# Designing a nanobody against a bacterial copper chaperone

Our target is a copper chaperone from a Moraxellaceae bacterium, or possibly one domain of it.

Target sequence: MLFRIDNLATSSGPDGVVAAIKALDSLAWVTVDAAASKVKVECMAPADQVAAALQASGFVVEAVKEHSGCCGGCGG

Starting nanobody, numbered sequentially along the chain: QVQLQESGGGLVQAGSSLRLACAATGSIFRTYYEGWYRQAPGKQRGMVAIIYSDGTTDYADSVKGRFTISRDNAKNTVYLQMNSLKPEDTATYYCHAELMIYEDDIYRYGLYWGQGTQVTVSS

Co-folded model of the target and the binder:
């Protein structure tokens, strides 16, 4: 699941993101691209629960759909 | 990417000592904890010893007084000194760490495991 966090650098940064998600799922994987304001999360909790936890930690969060990238059989 | 490399395993007789080392490689931004787990055939992987970033340690009851975990921050290496080894200590020993790395302007957080080192204790 992918999120945009525009206030990442002005808030608690990557450490704050990790802390919020650890409270939901201690086995989570978190990737933070601070320059792109993007956060990718792989965890067992659903995306709305993850977004709520990030918002509760002070982040301005927008869920982002990842492109699948596969274009098979495009018909005009 | 981070790699955890274990060394120091082997075949020893009961009552012997071994020292395991776990060297972490990669652009480590933050370490939360490191430790050792072990898994004997047909058993679940279990905690042996953990060292936290503040130097606090925790041990499984079965190894207290015999095993000592320590960390060399300059070498990014965690050691497990195993004394008075018993046949029941026979297992694959895995290094384990909770880390955040910083590489190519990307932070990556997760739980990391080594490939494991075999310790066999014969009677």
């Amino acid at each position: 699941m992918l999120f945009r966090i525009d206030n990442l650098a002005t808030s608690s940064g990557p450490d704050g993101v990790v802390a919020a998600i650890k409270a939901l799922d201690s086995l989570a994987w978190v990737t933070v691209d601070a320059a792109a304001s993007k956060v990718k999360v792989e965890c067992m909790a659903p995306a709305d629960q993850v977004a709520a936890a990030l918002q509760a930690s002070g982040f301005v969060v927008e869920a982002v759909k990842e492109h699948s990238g596969c274009c098979g059989g495009c018909g005009g | 990417q981070v790699q955890l490399q274990e060394s120091g395993g082997g075949l020893v007789q009961a009552g012997s000592s071994l020292r395991l080392a776990c060297a972490a490689t990669g652009s480590i931004f933050r370490t939360y904890y490191e430790g050792w787990y072990r898994q004997a055939p047909g058993k679940q992987r279990g905690m042996v010893a953990i060292i936290y970033s503040d130097g606090t340690t925790d041990y499984a009851d079965s190894v207290k007084g015999r095993f000592t975990i320590s960390r060399d921050n300059a070498k990014n290496t965690v050691y497990l000194q195993m004394n008075s080894l018993k046949p029941e200590d026979t297992a694959t020993y895995y290094c384990h760490a909770e880390l955040m790395i910083y590489e190519d302007d990307i932070y990556r957080y997760g739980l990391y495991w080594g490939q494991g080192t075999q310790v066999t204790v014969s009677s």

All structures and binding effects here are computed predictions, and it would take experiments to confirm them.

## 1. L111D

We begin in the nanobody's CDR3, where L111 rests against target L27, and mutate it to aspartate. The candidate scores far below the starting design, which remains the current lead. No reliable binding pose emerges. A charge probably sits poorly against leucine, which cannot replace the water that aspartate must shed.

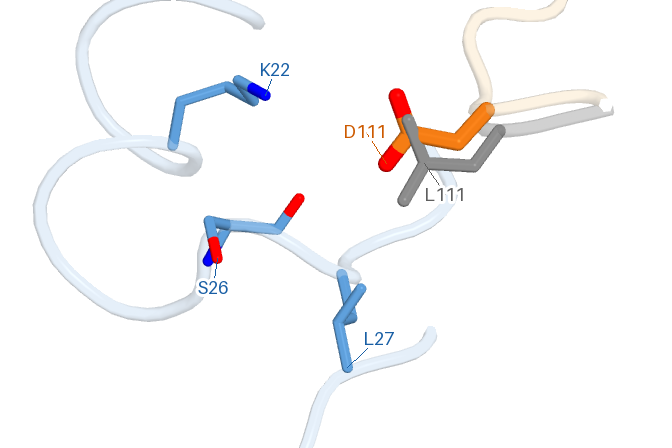
L111D beside target K22, S26 and L27, with the old side chain gray, the new one orange and target residues blue. The close-ups each come from a single predicted structure, whose polar contacts are dashed; the description keeps to bonds found in a majority of the models.

## 2. R30G and Y109W

In CDR1, R30 forms a salt bridge with target D15. In CDR3, Y109 lies against target V18, K22 and V30, making a backbone hydrogen bond to the last. Changing both is computed to be highly unfavorable, and we keep the current lead. The complex cannot be modelled with confidence. Glycine removes the charge and tryptophan may crowd the site, but we cannot apportion the blame.

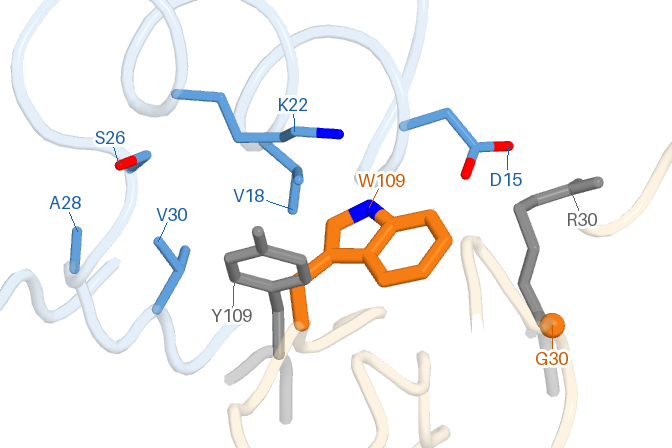
R30G and Y109W overlaid on the earlier pose, with target D15, V18, K22, S26, A28 and V30.

## 3. F29Y and T31I

Staying in CDR1, F29 only grazes target D15, and the nanobody's T31 has no lasting contact. With both mutated, predicted binding is improved, and this becomes the current lead. Y29 now leans on target D15 and hydrogen-bonds to it, while I31 remains uninvolved. A hydroxyl meeting a carboxylate is an attractive explanation, although neither mutation is tested alone.

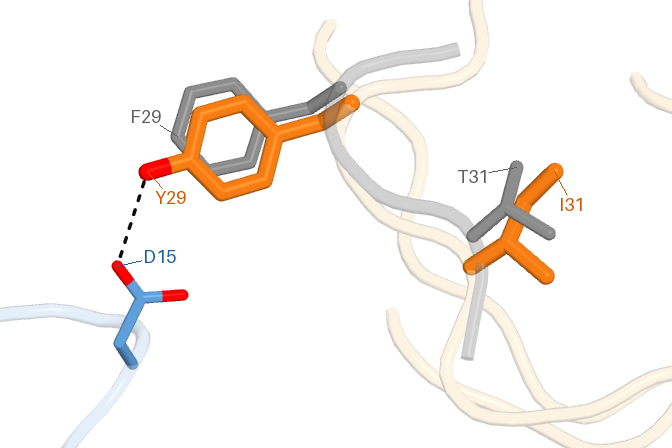
F29Y and T31I, shown with target D15.

## 4. Y112F

Y112 in CDR3 sits against target W29, and we take away its hydroxyl. The candidate scores about level with the current lead, so we keep tyrosine. F112 has no persistent contact with the target, which suggests that this particular contact contributes little.

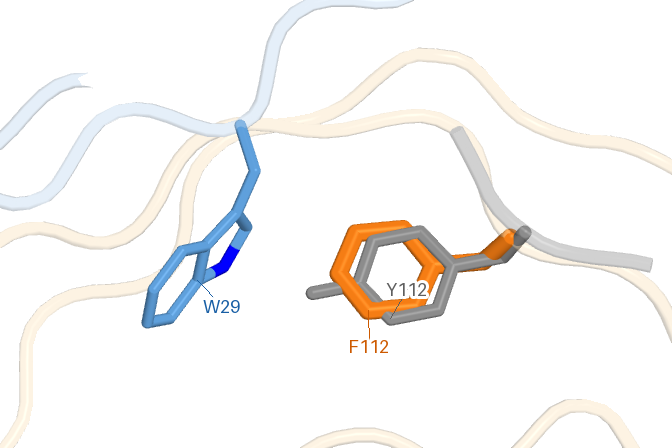
Y112F next to target W29.

## 5. R30W

Next, the arginine paired with target D15 becomes tryptophan. This candidate is inferior by the score and is set aside. The new ring finds no stable partner, and the nanobody's Y29 stops packing against D15, although its Y109 picks up target A28. Bulk seems a poor substitute for positive charge here.

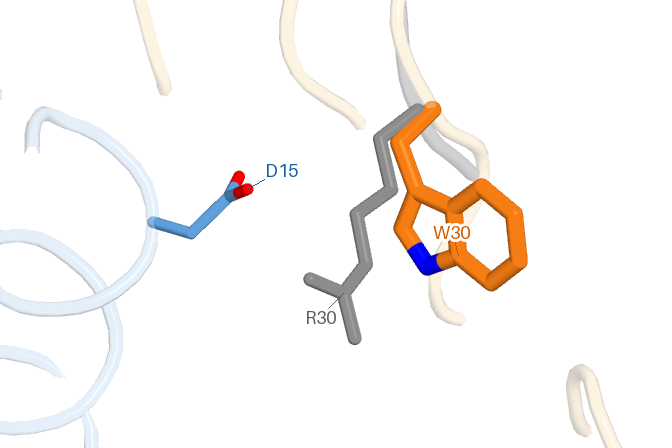
R30W near target D15.

## 6. Y107G

Y107 in CDR3 covers target P14 and V32, and their backbones link Y107 to V32 through a hydrogen bond. With glycine there, predicted binding is sharply reduced, and the current lead stands. No dependable pose is found. Glycine can still make backbone bonds, so the likely trouble is the missing ring, perhaps along with a floppier loop.

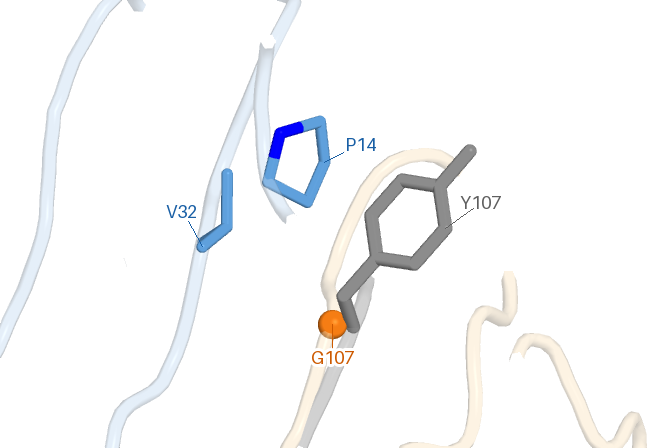
Y107G with target P14 and V32.

## 7. Y32F

Now consider Y32 in CDR1, which touches target V18 and K22. Swapping it for phenylalanine leaves predicted binding essentially unchanged, and we retain tyrosine. F32 only brushes those residues, while the nanobody's E98 gains packing against K22. The hydroxyl appears dispensable.

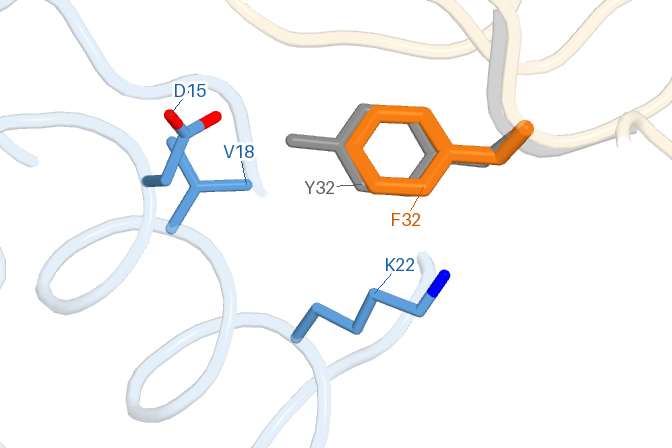
Y32F alongside target D15, V18 and K22.

## 8. Y33A

Its neighbor Y33 makes no sustained contact with the target, and we trim it to alanine. The candidate scores above the current lead and takes its place. A33 makes no sustained contact either, so the interface offers no direct explanation. An effect on how the nanobody's loops settle is conceivable.

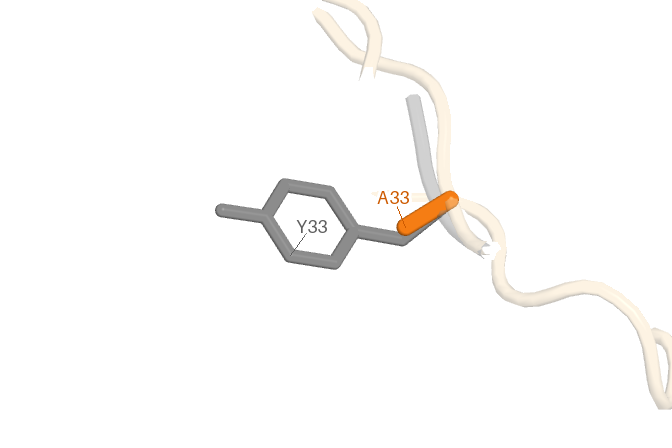
Y33A, with no target residue close enough to draw.

## 9. D105G

D105 in CDR3 skims target V32, D33 and A34. Replacing it with glycine is computed to be roughly neutral, so aspartate stays. Glycine makes the same faint contacts, suggesting that this side chain does little for the interface.

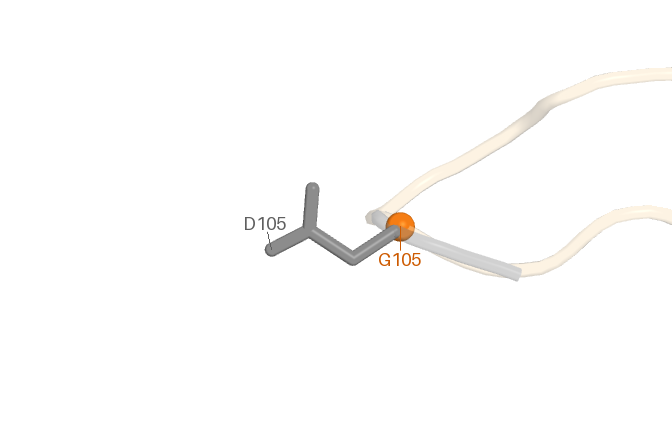
D105G, with no target residue near enough to show.

## 10. Y32R

We return to the nanobody's Y32, which in the current lead contacts target V18, and try arginine. The result is far inferior by the score and is dropped. R32 holds no contact, and the nanobody's Y29 loses both its hydrogen bond and its packing with target D15. Since phenylalanine is tolerated, this spot probably prefers a neutral ring to a positive charge near target K22.

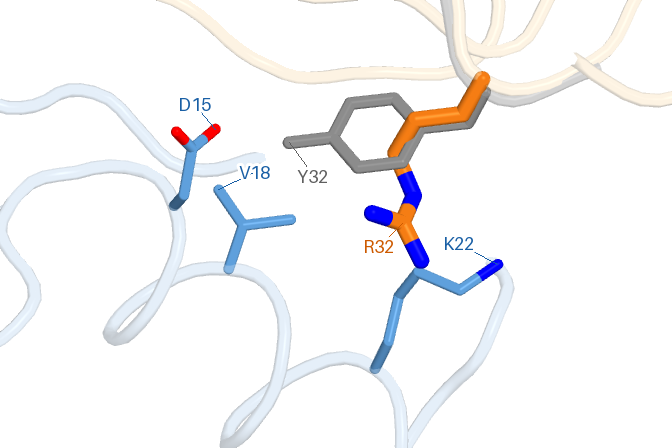
Y32R among target D15, V18 and K22.

## 11. Y32T and Y107D

Here we replace two nanobody tyrosines: Y32, against target V18, and Y107, against target P14 and V32. The pair scores far below the current lead and goes no further. The model settles on no trustworthy pose. Aspartate facing a nonpolar patch is a plausible cause, though shrinking position 32 may also hurt.

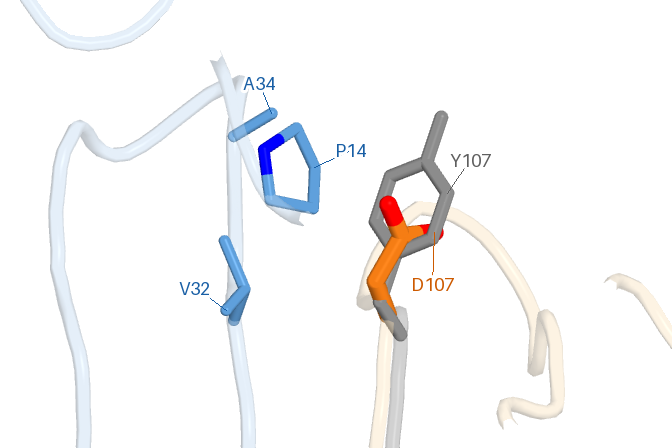
Y107D overlaid on the earlier pose, with target P14, V32 and A34.

## 12. Y29I and Y107S

This candidate changes Y29, a hydrogen-bonding partner of target D15, together with Y107, which lies over target P14 and V32. Predicted binding is greatly reduced, so we discard it. Again, the docking is unresolved. Isoleucine cannot offer the side-chain hydrogen bond and serine covers little surface, so either could contribute.

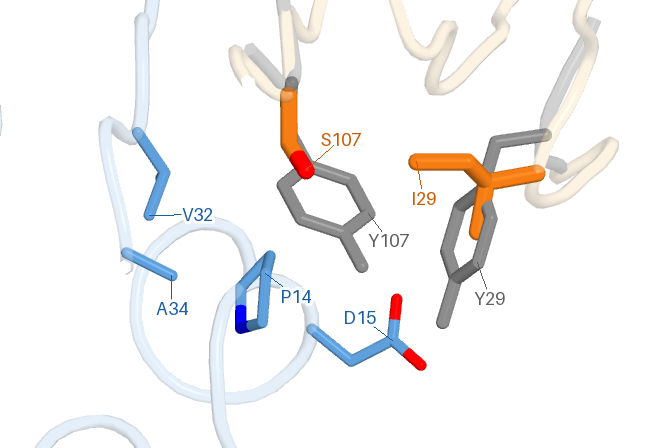
Y29I and Y107S with target P14, D15, V32 and A34.

## 13. R30D

The nanobody's R30 packs against target D15 as well as forming their salt bridge, and now we reverse its charge. This is computed to be strongly unfavorable, and arginine stays. D30 puts a negative charge close to D15, and the nanobody's Y29 loses its hold on that residue. Repulsion would explain why the penalty exceeds that of neutral tryptophan.

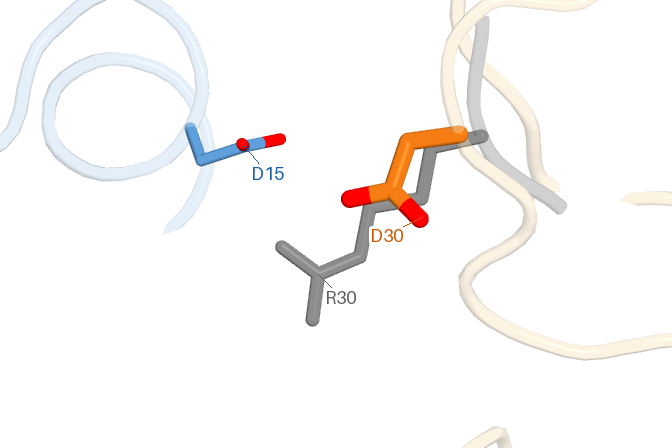
R30D facing target D15.

## 14. R108T and L111H

In CDR3, R108 rests on target W29 and L111 on target L27. Mutating both gives a candidate that is superior by the score, and it becomes the current lead. T108 still touches W29, while H111 keeps L27 and adds a hydrogen bond to the backbone of target S26. The nanobody's Y32 also regains target K22, and its Y109 reaches target A28. Histidine may suit this partly polar loop, but the gain belongs to the pair.

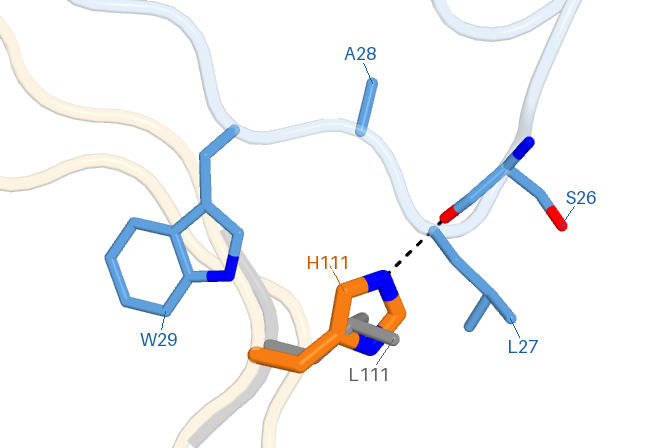
L111H beside target S26, L27, A28 and W29.

## 15. I106V and Y107I

I106 in CDR3 contacts target D33, next to Y107 on target P14 and V32. With valine and isoleucine in their places, the candidate scores below the current lead and is not kept. V106 touches target T31 as well as D33. I107 retains P14 and the backbone bond but no longer packs against V32, and the nanobody's Y32 loses target V18. A branched side chain may not span the patch as tyrosine does.

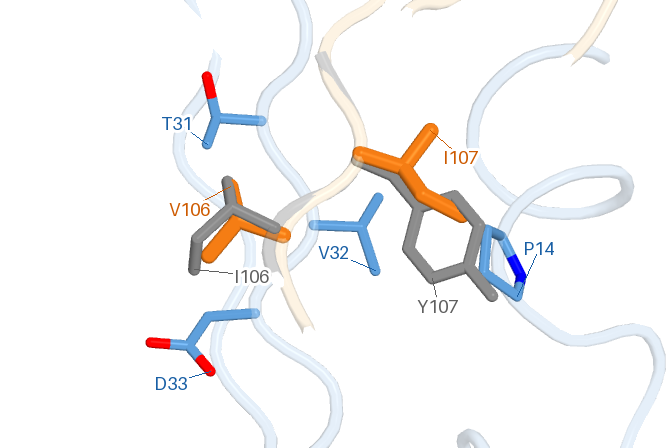
I106V and Y107I with target P14, T31, V32 and D33.

## 16. Y109L and H111P

The nanobody's Y109 now reaches target V18, K22, A28 and V30, while H111 engages target S26 and L27. After both mutations, predicted binding is much reduced, and the current lead holds. L109 loses A28 but keeps its other contacts, including the backbone bond to V30. P111 keeps L27 without the bond to S26. Proline cannot donate a hydrogen bond and may distort the loop, though leucine could share the blame.

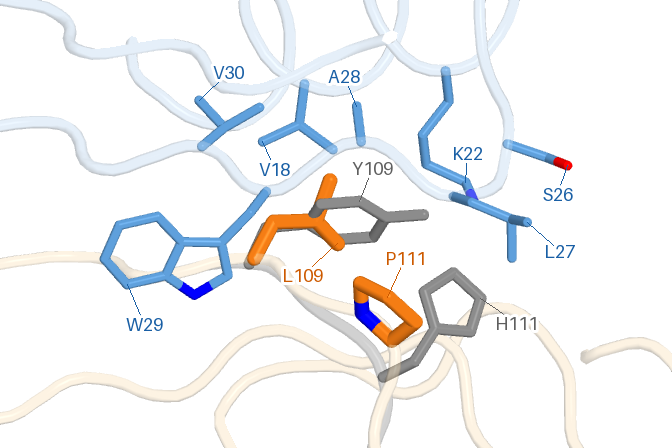
Y109L and H111P with target V18, K22, S26, L27, A28, W29 and V30.

## 17. H111Y

What about tyrosine for H111, which touches target L27 and bonds to the S26 backbone? It scores far below the current lead, so histidine remains. Yet Y111 preserves both interactions and even packs against S26. The contacts do not explain this result, though the larger ring may be harder to accommodate.

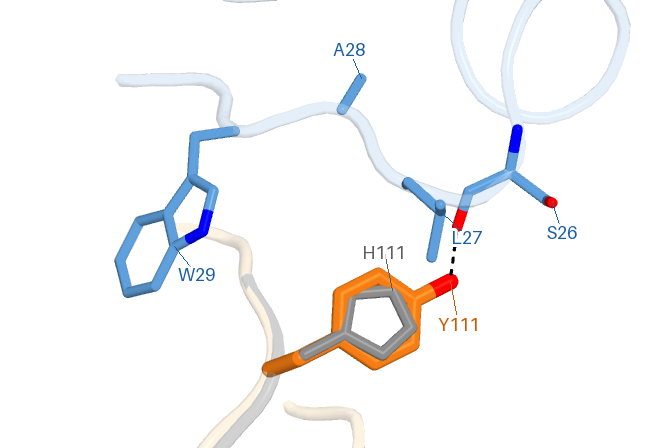
H111Y beside target S26, L27, A28 and W29.

## 18. Y29N and D105T

The nanobody's Y29 packs and hydrogen-bonds with target D15, while D105 lightly brushes target V32 and D33. This double mutation is computed to be unfavorable, and we leave it behind. N29 has no lasting contact, and T105 stays peripheral. Packing is also lost between nanobody Y32 and target K22, M100 and target V18, and Y107 and target V32. Asparagine may be too short to reach D15, although threonine's effect is not isolated.

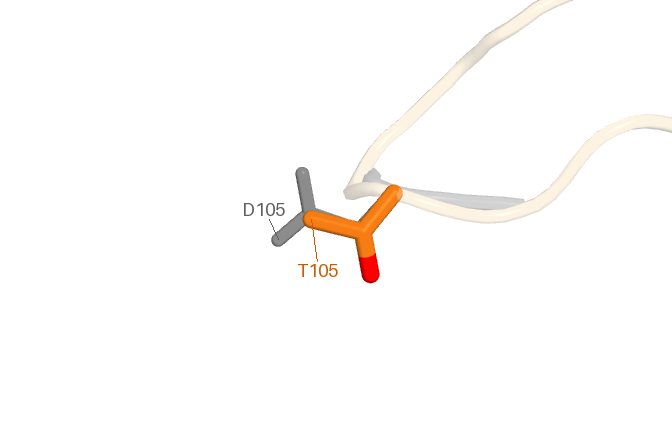
D105T, with no target residue within drawing range.

## 19. Y107H and Y109L

Both of these CDR3 tyrosines bond to the target's backbone, with Y107 covering target P14 and V32, and Y109 covering target V18, K22, A28 and V30. The candidate is far inferior by the score, and we keep the current lead. The backbone bonds survive, but H107 stops packing against V32 and L109 against A28. The nanobody's T108 also loses target W29, while its E98 gains packing on K22. Backbone pairing apparently needs good side-chain coverage too.

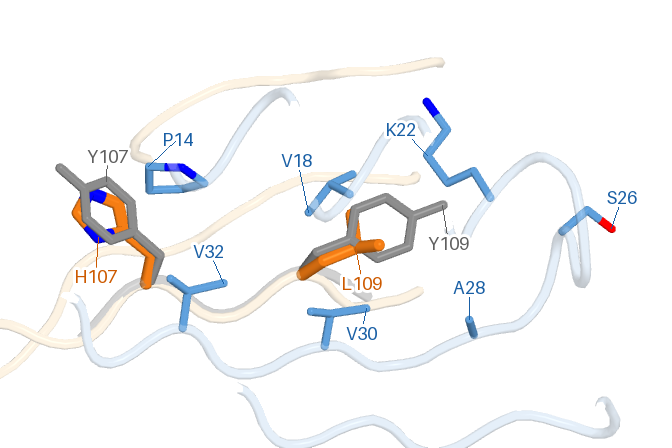
Y107H and Y109L with target P14, V18, K22, S26, A28, V30 and V32.

## What this target wants from a binder

The best design is candidate 14, carrying F29Y, T31I, Y33A, R108T and L111H. It scores far above the start, with a confidently predicted interface.

Final sequence: QVQLQESGGGLVQAGSSLRLACAATGSIYRIYAEGWYRQAPGKQRGMVAIIYSDGTTDYADSVKGRFTISRDNAKNTVYLQMNSLKPEDTATYYCHAELMIYEDDIYTYGHYWGQGTQVTVSS

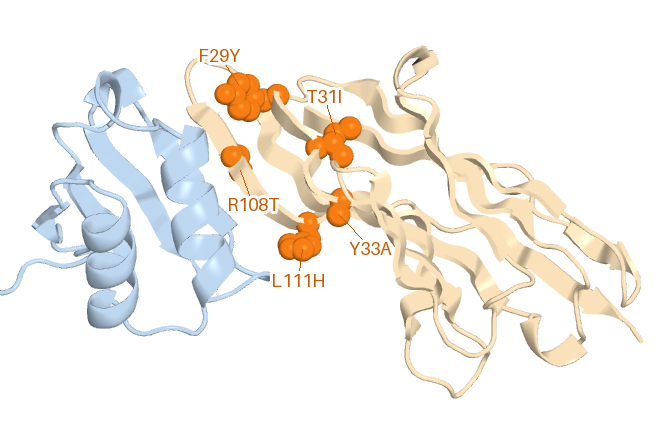
The final complex, with the target pale blue, the nanobody pale orange and side chains that differ from the start as orange spheres.

The predictions favor a CDR3 that pairs with the target's strand at V30 and V32, with tyrosines at nanobody positions 107 and 109 covering the adjoining surface. Every candidate that replaces either scores lower, though only Y107G is tested alone. Nanobody M100 against the target's helix and E98 in a salt bridge with target K22 complete this region, but neither is varied.

In CDR1, the predictions favor a positive charge at 30 and a long hydrogen-bond donor such as tyrosine at 29, both meeting target D15, plus an aromatic ring at 32 near target V18. Away from the contacts, alanine beats tyrosine at nanobody position 33. By the target's S26–L27 loop, histidine at 111 does best, in combination with threonine at 108. Nanobody positions 105 and 112 tolerate the single mutations tried.

Finally, the predictions argue against aspartate at nanobody positions 30 or 111, arginine at 32, tyrosine at 111, and giving up the rings at 107 and 109.